# Substitutions in a minibinder against MraZ

The target was MraZ, a bacterial transcriptional regulator, here from Cyclobacteriaceae.

Target sequence: MGKFSSEYYCKLDAKGRLTLPAKLKAAMPESFGSELVMRRGFDPCLVLYPYNEYRKLDNKVSGLDDFDPKQRNFKRSFYRGNTEVELDAAGRFLIPKPLLGFAGIEREVIVVGMGNTMEVWDPARYNDFLINDPEEFAGQAREYLSDSK

Starting minibinder, 76 residues: SDLEDIIERLKRAKGRLRVVARDLSPAAHQALMAMVRRIAAQDEVESILVEPAPTPDGGTDVIMDFKAVGAPDADQ

The predicted pose of the binder on its target:
């Protein structure tokens, strides 16, 4: 079961640090303490992985075929700029400028719980990326969450 | 203003404030989220947790937990 949920409207401090919301910090797995990996998302956002979740994804990506040019290029893109996150005593972590640039983050941030991972978004991008049509959302729920009949 | 009111309420609540907006139309929900962004941008505010929930009548309730900078991390 995923442990990260809810949306948190936050902001960076003057040094580019984000305070991880206390409820999300409390939901972190006990086994690896507070170790997180931050990477470029598959969407125009950043993703925070507890280390155990990152390892699962990394095992799949590292096993891709280096002799296939498309898979090799995907691997390169996947690993580009991955950053181990160190929470300070106040629960803050620095987001590197290249990652801020990728996500279009200036100051305002939404942190989104995604079950086993968290996402860090620019608010305008997040709003544009959400499904705003209830019928479209319901249709996707029927497609993705039901057995074929 | 609504912004000044929320900040003052947050201070009186010792840095933790829960507000529930009930049965919002889509337009009112959108307006509320714009205000949440303005409040979250204030130096006094560390974060705002937002939990929307549908109502039986087809509207939306929004639960908002405000946390001030410097409030204890152990708060619920």
């Amino acid at each position: 079961m995923g442990k990260f949920s809810s949306e948190y409207y936050c902001k960076l401090d003057a040094k580019g640090r984000l305070t991880l919301p206390a409820k999300l910090k409390a939901a972190m797995p006990e086994s690896f303490g507070s170790e997180l990996v931050m990477r470029r998302g598959f969407d125009p956002c950043l993703v925070l992985y507890p280390y155990n979740e990152y390892r699962k994804l990394d095992n799949k990506v590292s096993g891709l075929d280096d002799f296939d040019p498309k898979q090799r290029n995907f691997k390169r893109s996947f690993y580009r700029g991955n950053t181990e996150v160190e929470l300070d005593a106040a629960g803050r972590f620095l987001i590197p400028k290249p990652l801020l640039g990728f996500a279009g983050i200036e100051r305002e941030v939404i942190v989104v719980g995604m079950g086993n991972t968290m996402e860090v978004w620019d608010p305008a991008r997040y709003n544009d990326f959400l499904i705003n049509d209830p019928e479209e959302f319901a249709g996707q729920a029927r497609e993705y969450l039901s057995d074929s009949k | 203003s609504d912004l000044e009111d929320i900040i003052e309420r947050l201070k009186r609540a010792k840095g933790r404030l829960r507000v529930v907006a009930r049965d919002l139309s889509p337009a009112a929900h959108q307006a509320l989220m714009a205000m949440v962004r303005r409040i979250a941008a204030q130096d006094e505010v560390e974060s705002i947790l937002v939990e929307p929930a549908p109502t039986p009548d087809g509207g939306t309730d929004v639960i908002m937990d405000f946390k001030a900078v410097g409030a204890p991390d152990a708060d619920q």

The site on MraZ centred on a strand running from Glu7 to Lys11, with Ser6, Lys23, Arg107, Glu108 and Pro123 around it. The binder paired its second strand with this strand and laid its second helix against the target's Tyr9. All structures and binding changes described here were computed, and none was confirmed by measurement.

## Trial 1: S47G/P52S

In the binder's second strand, Ser47 grazed the target's Tyr9 and Cys10, while Pro52 had no lasting contact. Following S47G/P52S, the complex was predicted to be more stable, and this became the current lead.

Gly47 also brushed target Tyr8. Binder Ala41 gained contact with target Glu108, and binder Glu51 formed a salt bridge with target Lys23. Either substitution may have helped the strand settle.

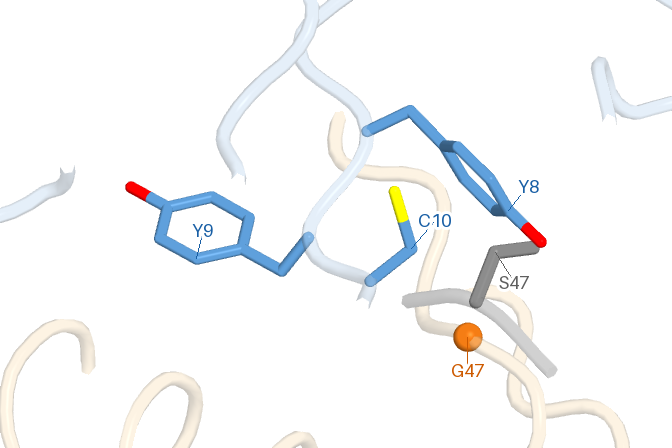
S47G beside the target's Tyr8, Tyr9 and Cys10, with the old side chain gray, the new one orange and target residues blue. Dashes in these pictures mark polar contacts in a single prediction; a bond that most other predictions lack is treated as absent in the text.

## Trial 2: I48V

Binder Ile48 hydrogen-bonded to target Tyr9, backbone to backbone. The I48V variant's modelled grip was tighter than before, so it was carried forward.

The bond remained, and the contacts did not explain the gain. Valine suits a strand as isoleucine does, and its smaller size may have fitted better.

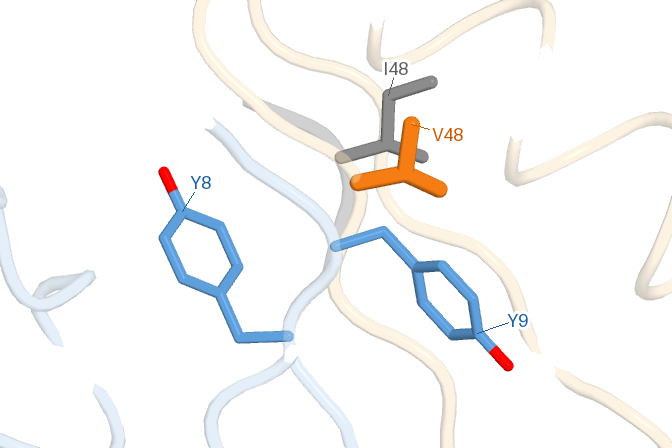
I48V with the target's Tyr8 and Tyr9.

## Trial 3: V36F/D75A

The binder's helical Val36 rested against target Tyr9, and Asp75, in its tail, had no regular partner. The variant was predicted to underperform the current lead by a wide margin.

No reliable bound structure emerged. Crowding of Tyr9 by phenylalanine was a plausible cause, though D75A was not tested separately.

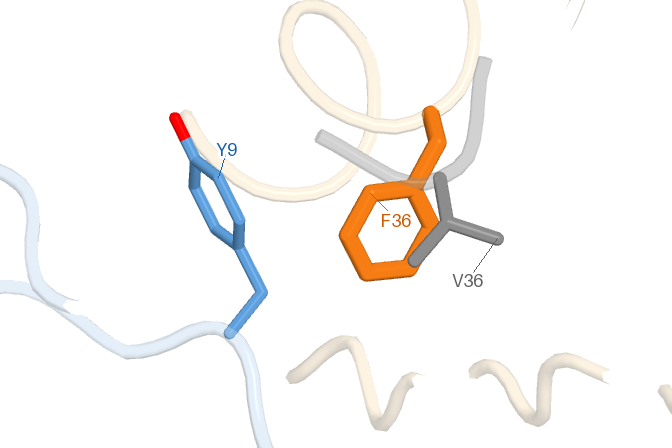
V36F with the target's Tyr9.

## Trial 4: A40L

Binder Ala40, a helical turn further on, touched target Tyr9 and made a backbone hydrogen bond to Lys11. With A40L, predicted affinity fell sharply.

Leucine added contacts with target Cys10 and Lys11, but binder Val36 lost Tyr9, and Ala41 lost Arg107 and Glu108. The larger side chain probably wedged the helix out of position.

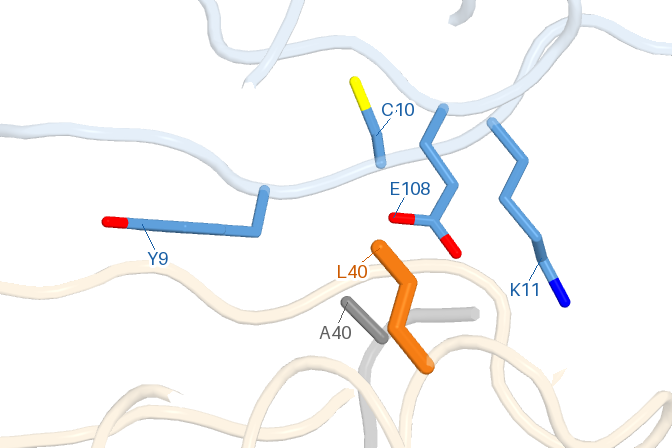
A40L with the target's Tyr9, Cys10, Lys11 and Glu108.

## Trial 5: D43E

Binder Asp43, in the loop after the helix, formed a salt bridge with target Arg107. Set against the current lead, D43E showed far inferior computed binding.

Glutamate kept the bridge, but the binder shifted. Its Val48 gained contacts with target Tyr9 and Lys11, while its helix lost Pro123, Arg107 and Glu108. The charge was unchanged, so the extra length was the likely problem.

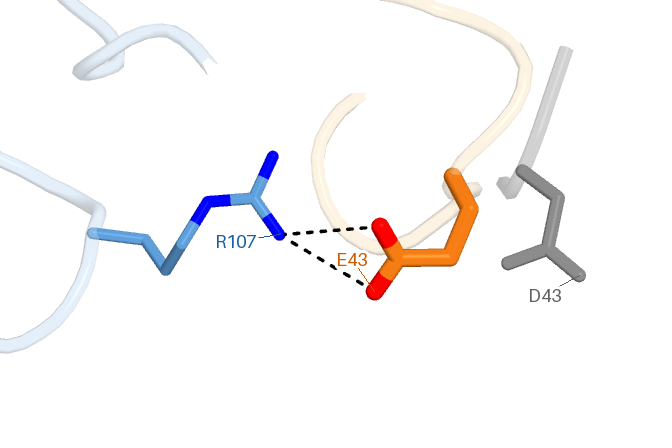
D43E with the target's Arg107, the old binder superimposed on the new pose.

## Trial 6: M35L/E51D

The binder's helical Met35 made no persistent target contact, and Glu51 paired with target Lys23. Following both substitutions, the modelled complex was more stable, making it the current lead.

Asp51 kept the salt bridge and added a hydrogen bond to target Ser6, so the shorter acid seemed well placed to serve both. Leu35 stayed off the target, but an indirect contribution could not be excluded.

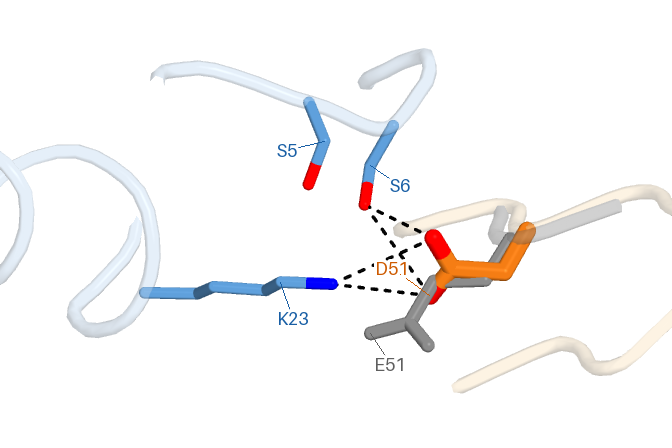
E51D with the target's Ser5, Ser6 and Lys23.

## Trial 7: A41L/V48Q

Binder Ala41 touched target Glu108 and made a backbone hydrogen bond to Arg107, while Val48 paired with Tyr9. The variant's predicted grip was much looser than before.

It could not be placed reliably on MraZ. Leucine may have crowded the helix end, or glutamine may have supported the strand less well.

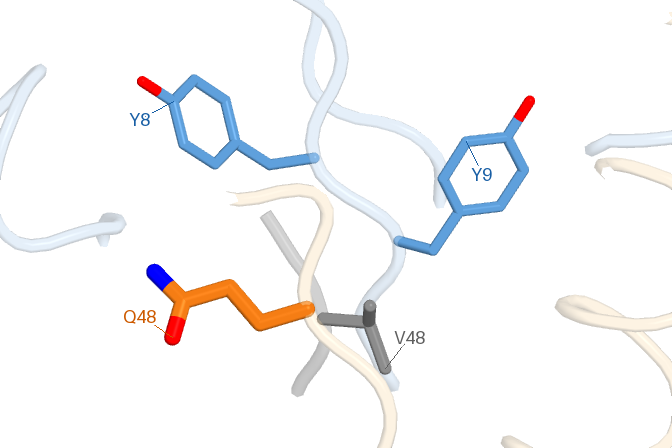
V48Q with the target's Tyr8 and Tyr9.

## Trial 8: D51V

Binder Asp51 engaged the target's Ser6 and Lys23. In the calculations, D51V underperformed the current lead.

Valine, which has no polar side-chain atoms, only skimmed Ser6. Target Lys23 paired with binder Asp65 instead, but also lay near the similarly charged binder Arg18. This was apparently a poor exchange for the acid at position 51.

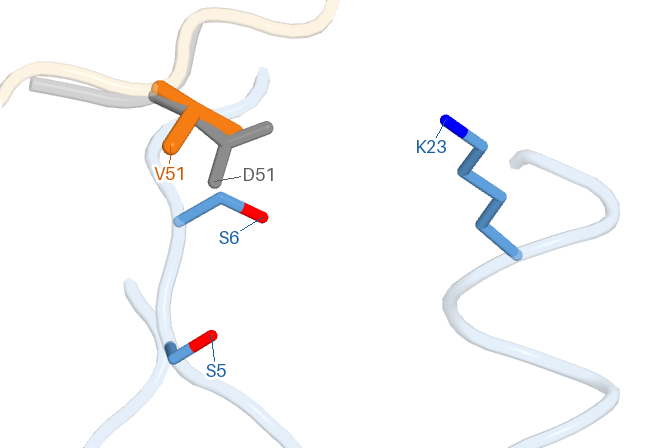
D51V with the target's Ser5, Ser6 and Lys23.

## Trial 9: V45L/E46Q

The binder's loop residue Val45 made a backbone hydrogen bond to target Lys11, and Glu46 lightly touched Tyr8, Cys10, Lys11 and Thr19. With V45L/E46Q, affinity was expected to decrease.

These contacts all persisted, leaving the decline unexplained. Removing a negative charge near Lys11 was one possible cause.

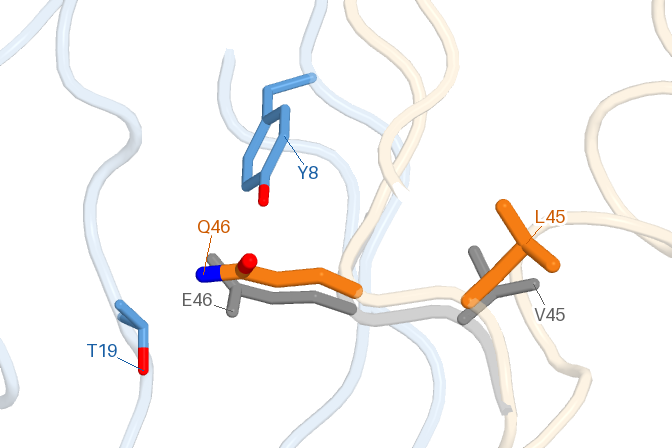
E46Q and V45L with the target's Tyr8 and Thr19.

## Trial 10: V36Y/R37F

Binder Val36 and Arg37 both leaned on target Tyr9. Arg37 also touched Pro123 and formed a salt bridge with Glu108. Compared with the current lead, predicted binding was far inferior.

The model found no convincing complex. Phenylalanine could not replace the salt bridge, and adjacent aromatic rings may have overfilled the space around Tyr9.

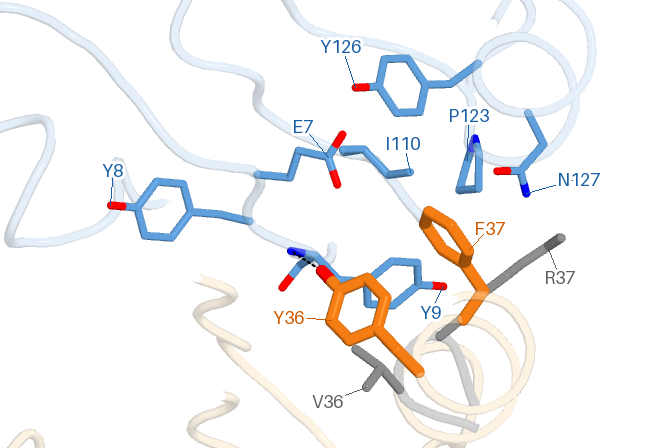
R37F and V36Y amid target residues including Tyr9, Ile110 and Pro123.

## Trial 11: R37H/A40Y

Binder Arg37 spanned the target's Tyr9, Glu108 and Pro123, with Ala40 next to Tyr9 and Lys11. Following R37H/A40Y, the computed complex was much less stable.

His37 reached only Tyr9. Tyr40 spread onto target Cys10, Lys11 and Glu108, but binder Ala41 lost its contacts, as it had with A40L. Both the missing salt bridge and the added bulk may have contributed.

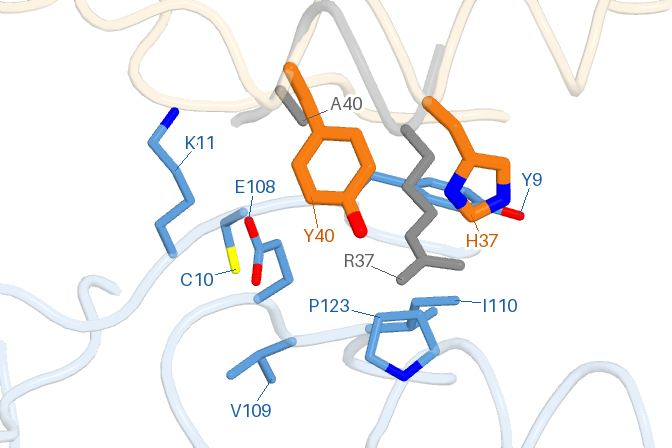
A40Y and R37H amid target residues including Tyr9, Lys11, Glu108 and Pro123.

## Trial 12: Q42H

The binder's loop residue Gln42 made a backbone hydrogen bond to target Lys11. The variant's predicted grip was about as tight as before, and the current lead was kept.

Histidine preserved the bond, suggesting that the backbone mattered more here than the side chain.

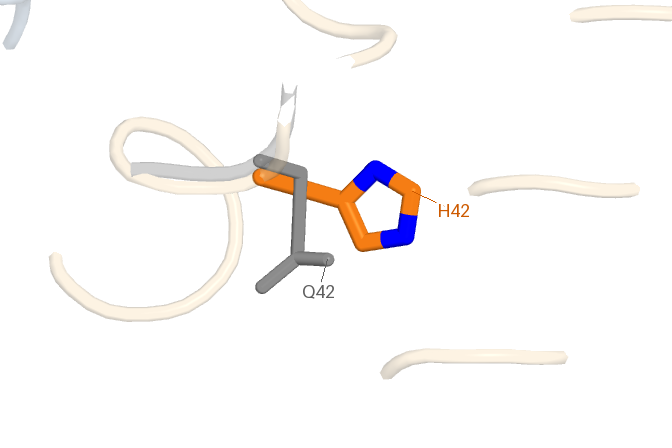
Q42H, with no target residue near enough to draw.

## Trial 13: M33R/R37D

On the binder's helix, Met33 just reached target Tyr9, while Arg37 was paired with Glu108. The variant fell far short of the current lead in predicted binding.

Arg33 formed a salt bridge with target Glu7. Asp37 hydrogen-bonded to target Asn127 but lost all of the arginine's contacts, and binder Asp51 lost Lys23. Reversing the charge near Glu108 probably cost more than the new bonds returned.

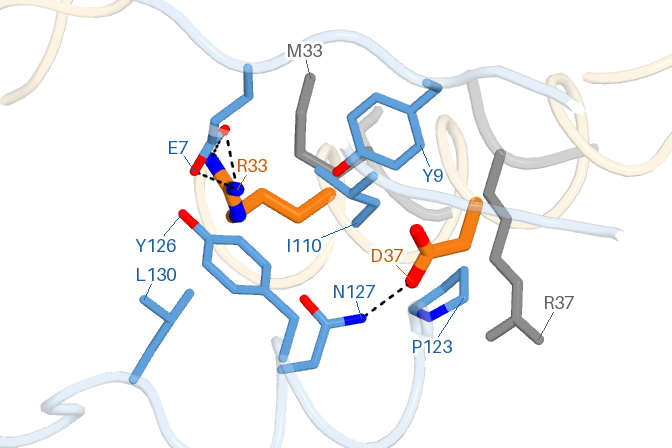
R37D and M33R amid target residues including Glu7, Tyr9 and Asn127.

## Trial 14: L49Y

From the binder's second strand, Leu49 nestled against the target's Ser6, Tyr8 and Lys23. With L49Y, affinity was expected to drop steeply.

Tyrosine also reached target Pro21 and Leu24, hydrogen-bonding to the latter's backbone. Yet binder Ala41 lost its bond to target Arg107, so accommodating the ring may have disturbed the fit further away.

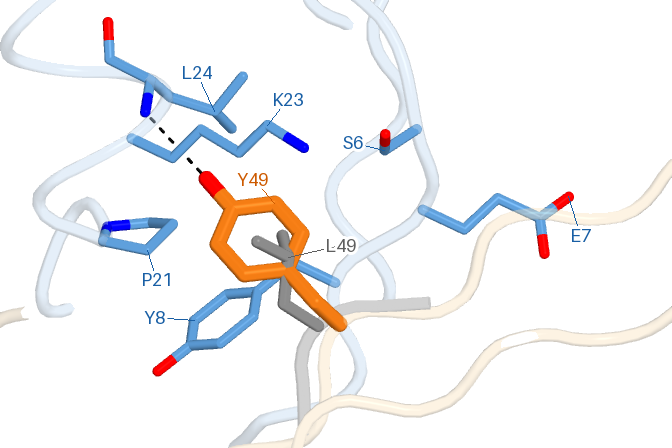
L49Y amid target residues including Ser6, Tyr8, Pro21, Lys23 and Leu24.

## Trial 15: V48W/V50D

Binder Val48 and Val50 paired through their backbones with target Tyr9 and Glu7 respectively, and Val50 also lay against Tyr9. Set beside the current lead, the variant's modelled binding was far inferior.

No dependable binding mode was found. Tryptophan may have been too large, and aspartate, a poor strand former, brought negative charge near Glu7.

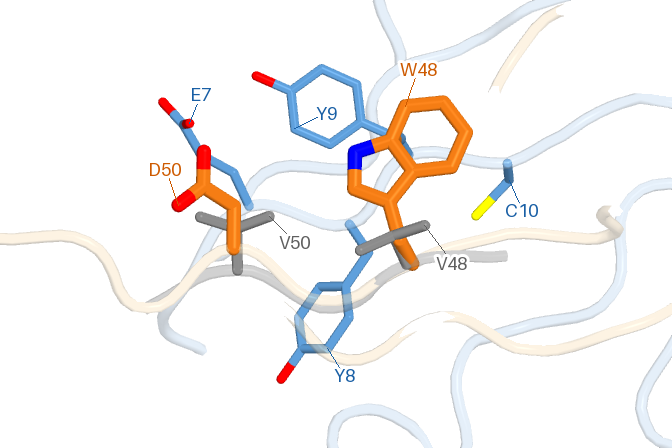
V50D and V48W with the target's Glu7, Tyr8, Tyr9 and Cys10.

## Trial 16: G47W/D51S

Binder Gly47 skimmed the target's Tyr8, Tyr9 and Cys10, while Asp51 held Ser6 and Lys23. Following G47W/D51S, the complex was predicted to be far less stable.

Trp47 pressed against target Tyr8 and Pro21, but Ser51 kept no lasting contact, and binder Leu49 lost Lys23. The ring may have lifted the strand just as its polar anchor was removed.

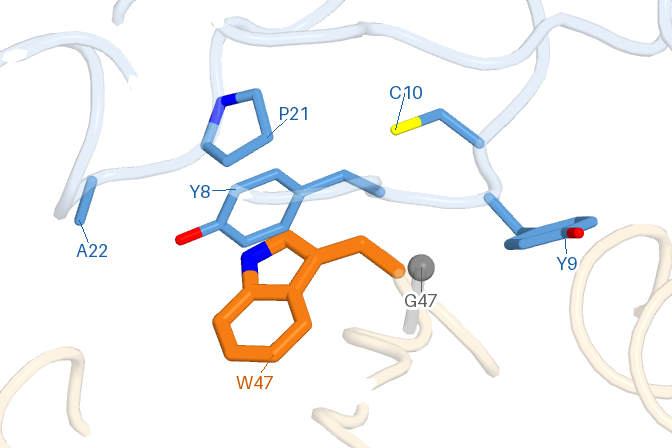
G47W with the target's Tyr8, Tyr9, Cys10, Pro21 and Ala22.

## Trial 17: G47S/V48I

Binder Gly47 and Val48 lay along the target strand, with Val48 bonded to Tyr9. These substitutions restored the starting residues, and the predicted grip was much looser than before.

The backbone bond survived and binder Glu46 settled against target Thr19, but the Ala41 contact with target Glu108 and the Asp51 bridge to target Lys23 disappeared. Together with trial 2, this suggested that the smaller pair seated the strand better.

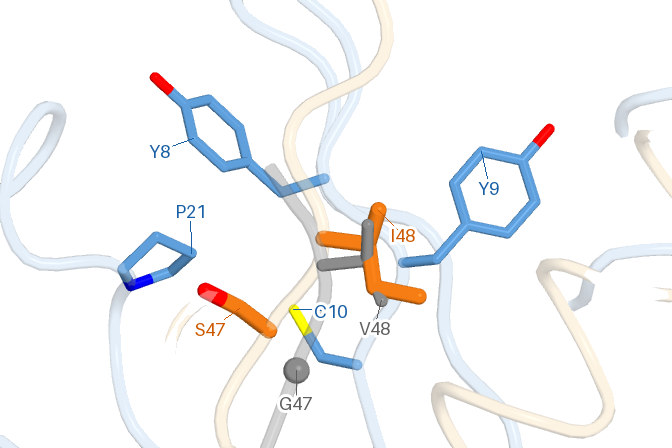
V48I and G47S with the target's Tyr8, Tyr9, Cys10 and Pro21.

## The final design

The best design came from trial 6 and carried M35L/S47G/I48V/E51D/P52S. Its predicted binding was far better than the starting design's, and its interface was modelled with confidence.

Final sequence: SDLEDIIERLKRAKGRLRVVARDLSPAAHQALMALVRRIAAQDEVEGVLVDSAPTPDGGTDVIMDFKAVGAPDADQ

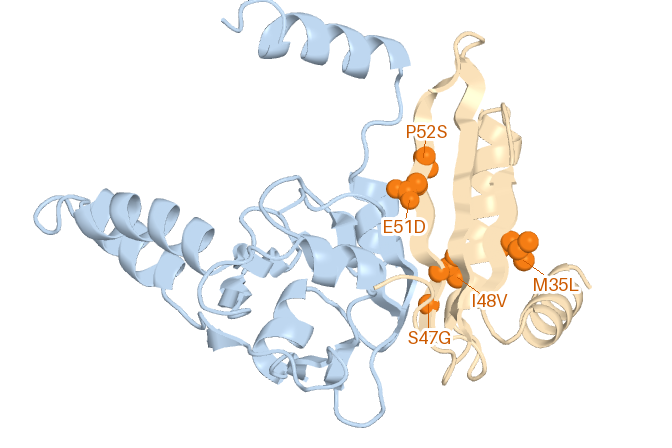
The final complex, with the target pale blue, the binder pale orange and side chains that differ from the start as orange spheres.

## What MraZ wants from a binder

The predictions favored a binder strand paired with the target's Glu7 and Tyr9 through Val50 and Val48, with glycine at position 47 and leucine at 49 against target Tyr8. On the binder's helix, they favored compact Val36, Ala40 and Ala41, with the long Arg37 reaching across target Tyr9 to Glu108 and Pro123. Much of that evidence came from paired substitutions, though the preferences at 40, 48 and 49 were tested singly.

Short acids suited the edges: binder Asp43 for target Arg107, and binder Asp51 for target Ser6 and Lys23. Binder positions 42 and 45 held target Lys11 through backbone bonds, and 42 tolerated histidine.

The predictions argued against enlarging positions 40 or 49, lengthening the acid at 43, removing the charge at 51 and, less directly, replacing Arg37. Bulkier side chains often touched more of MraZ while predicted binding worsened, probably because they displaced contacts that already fitted.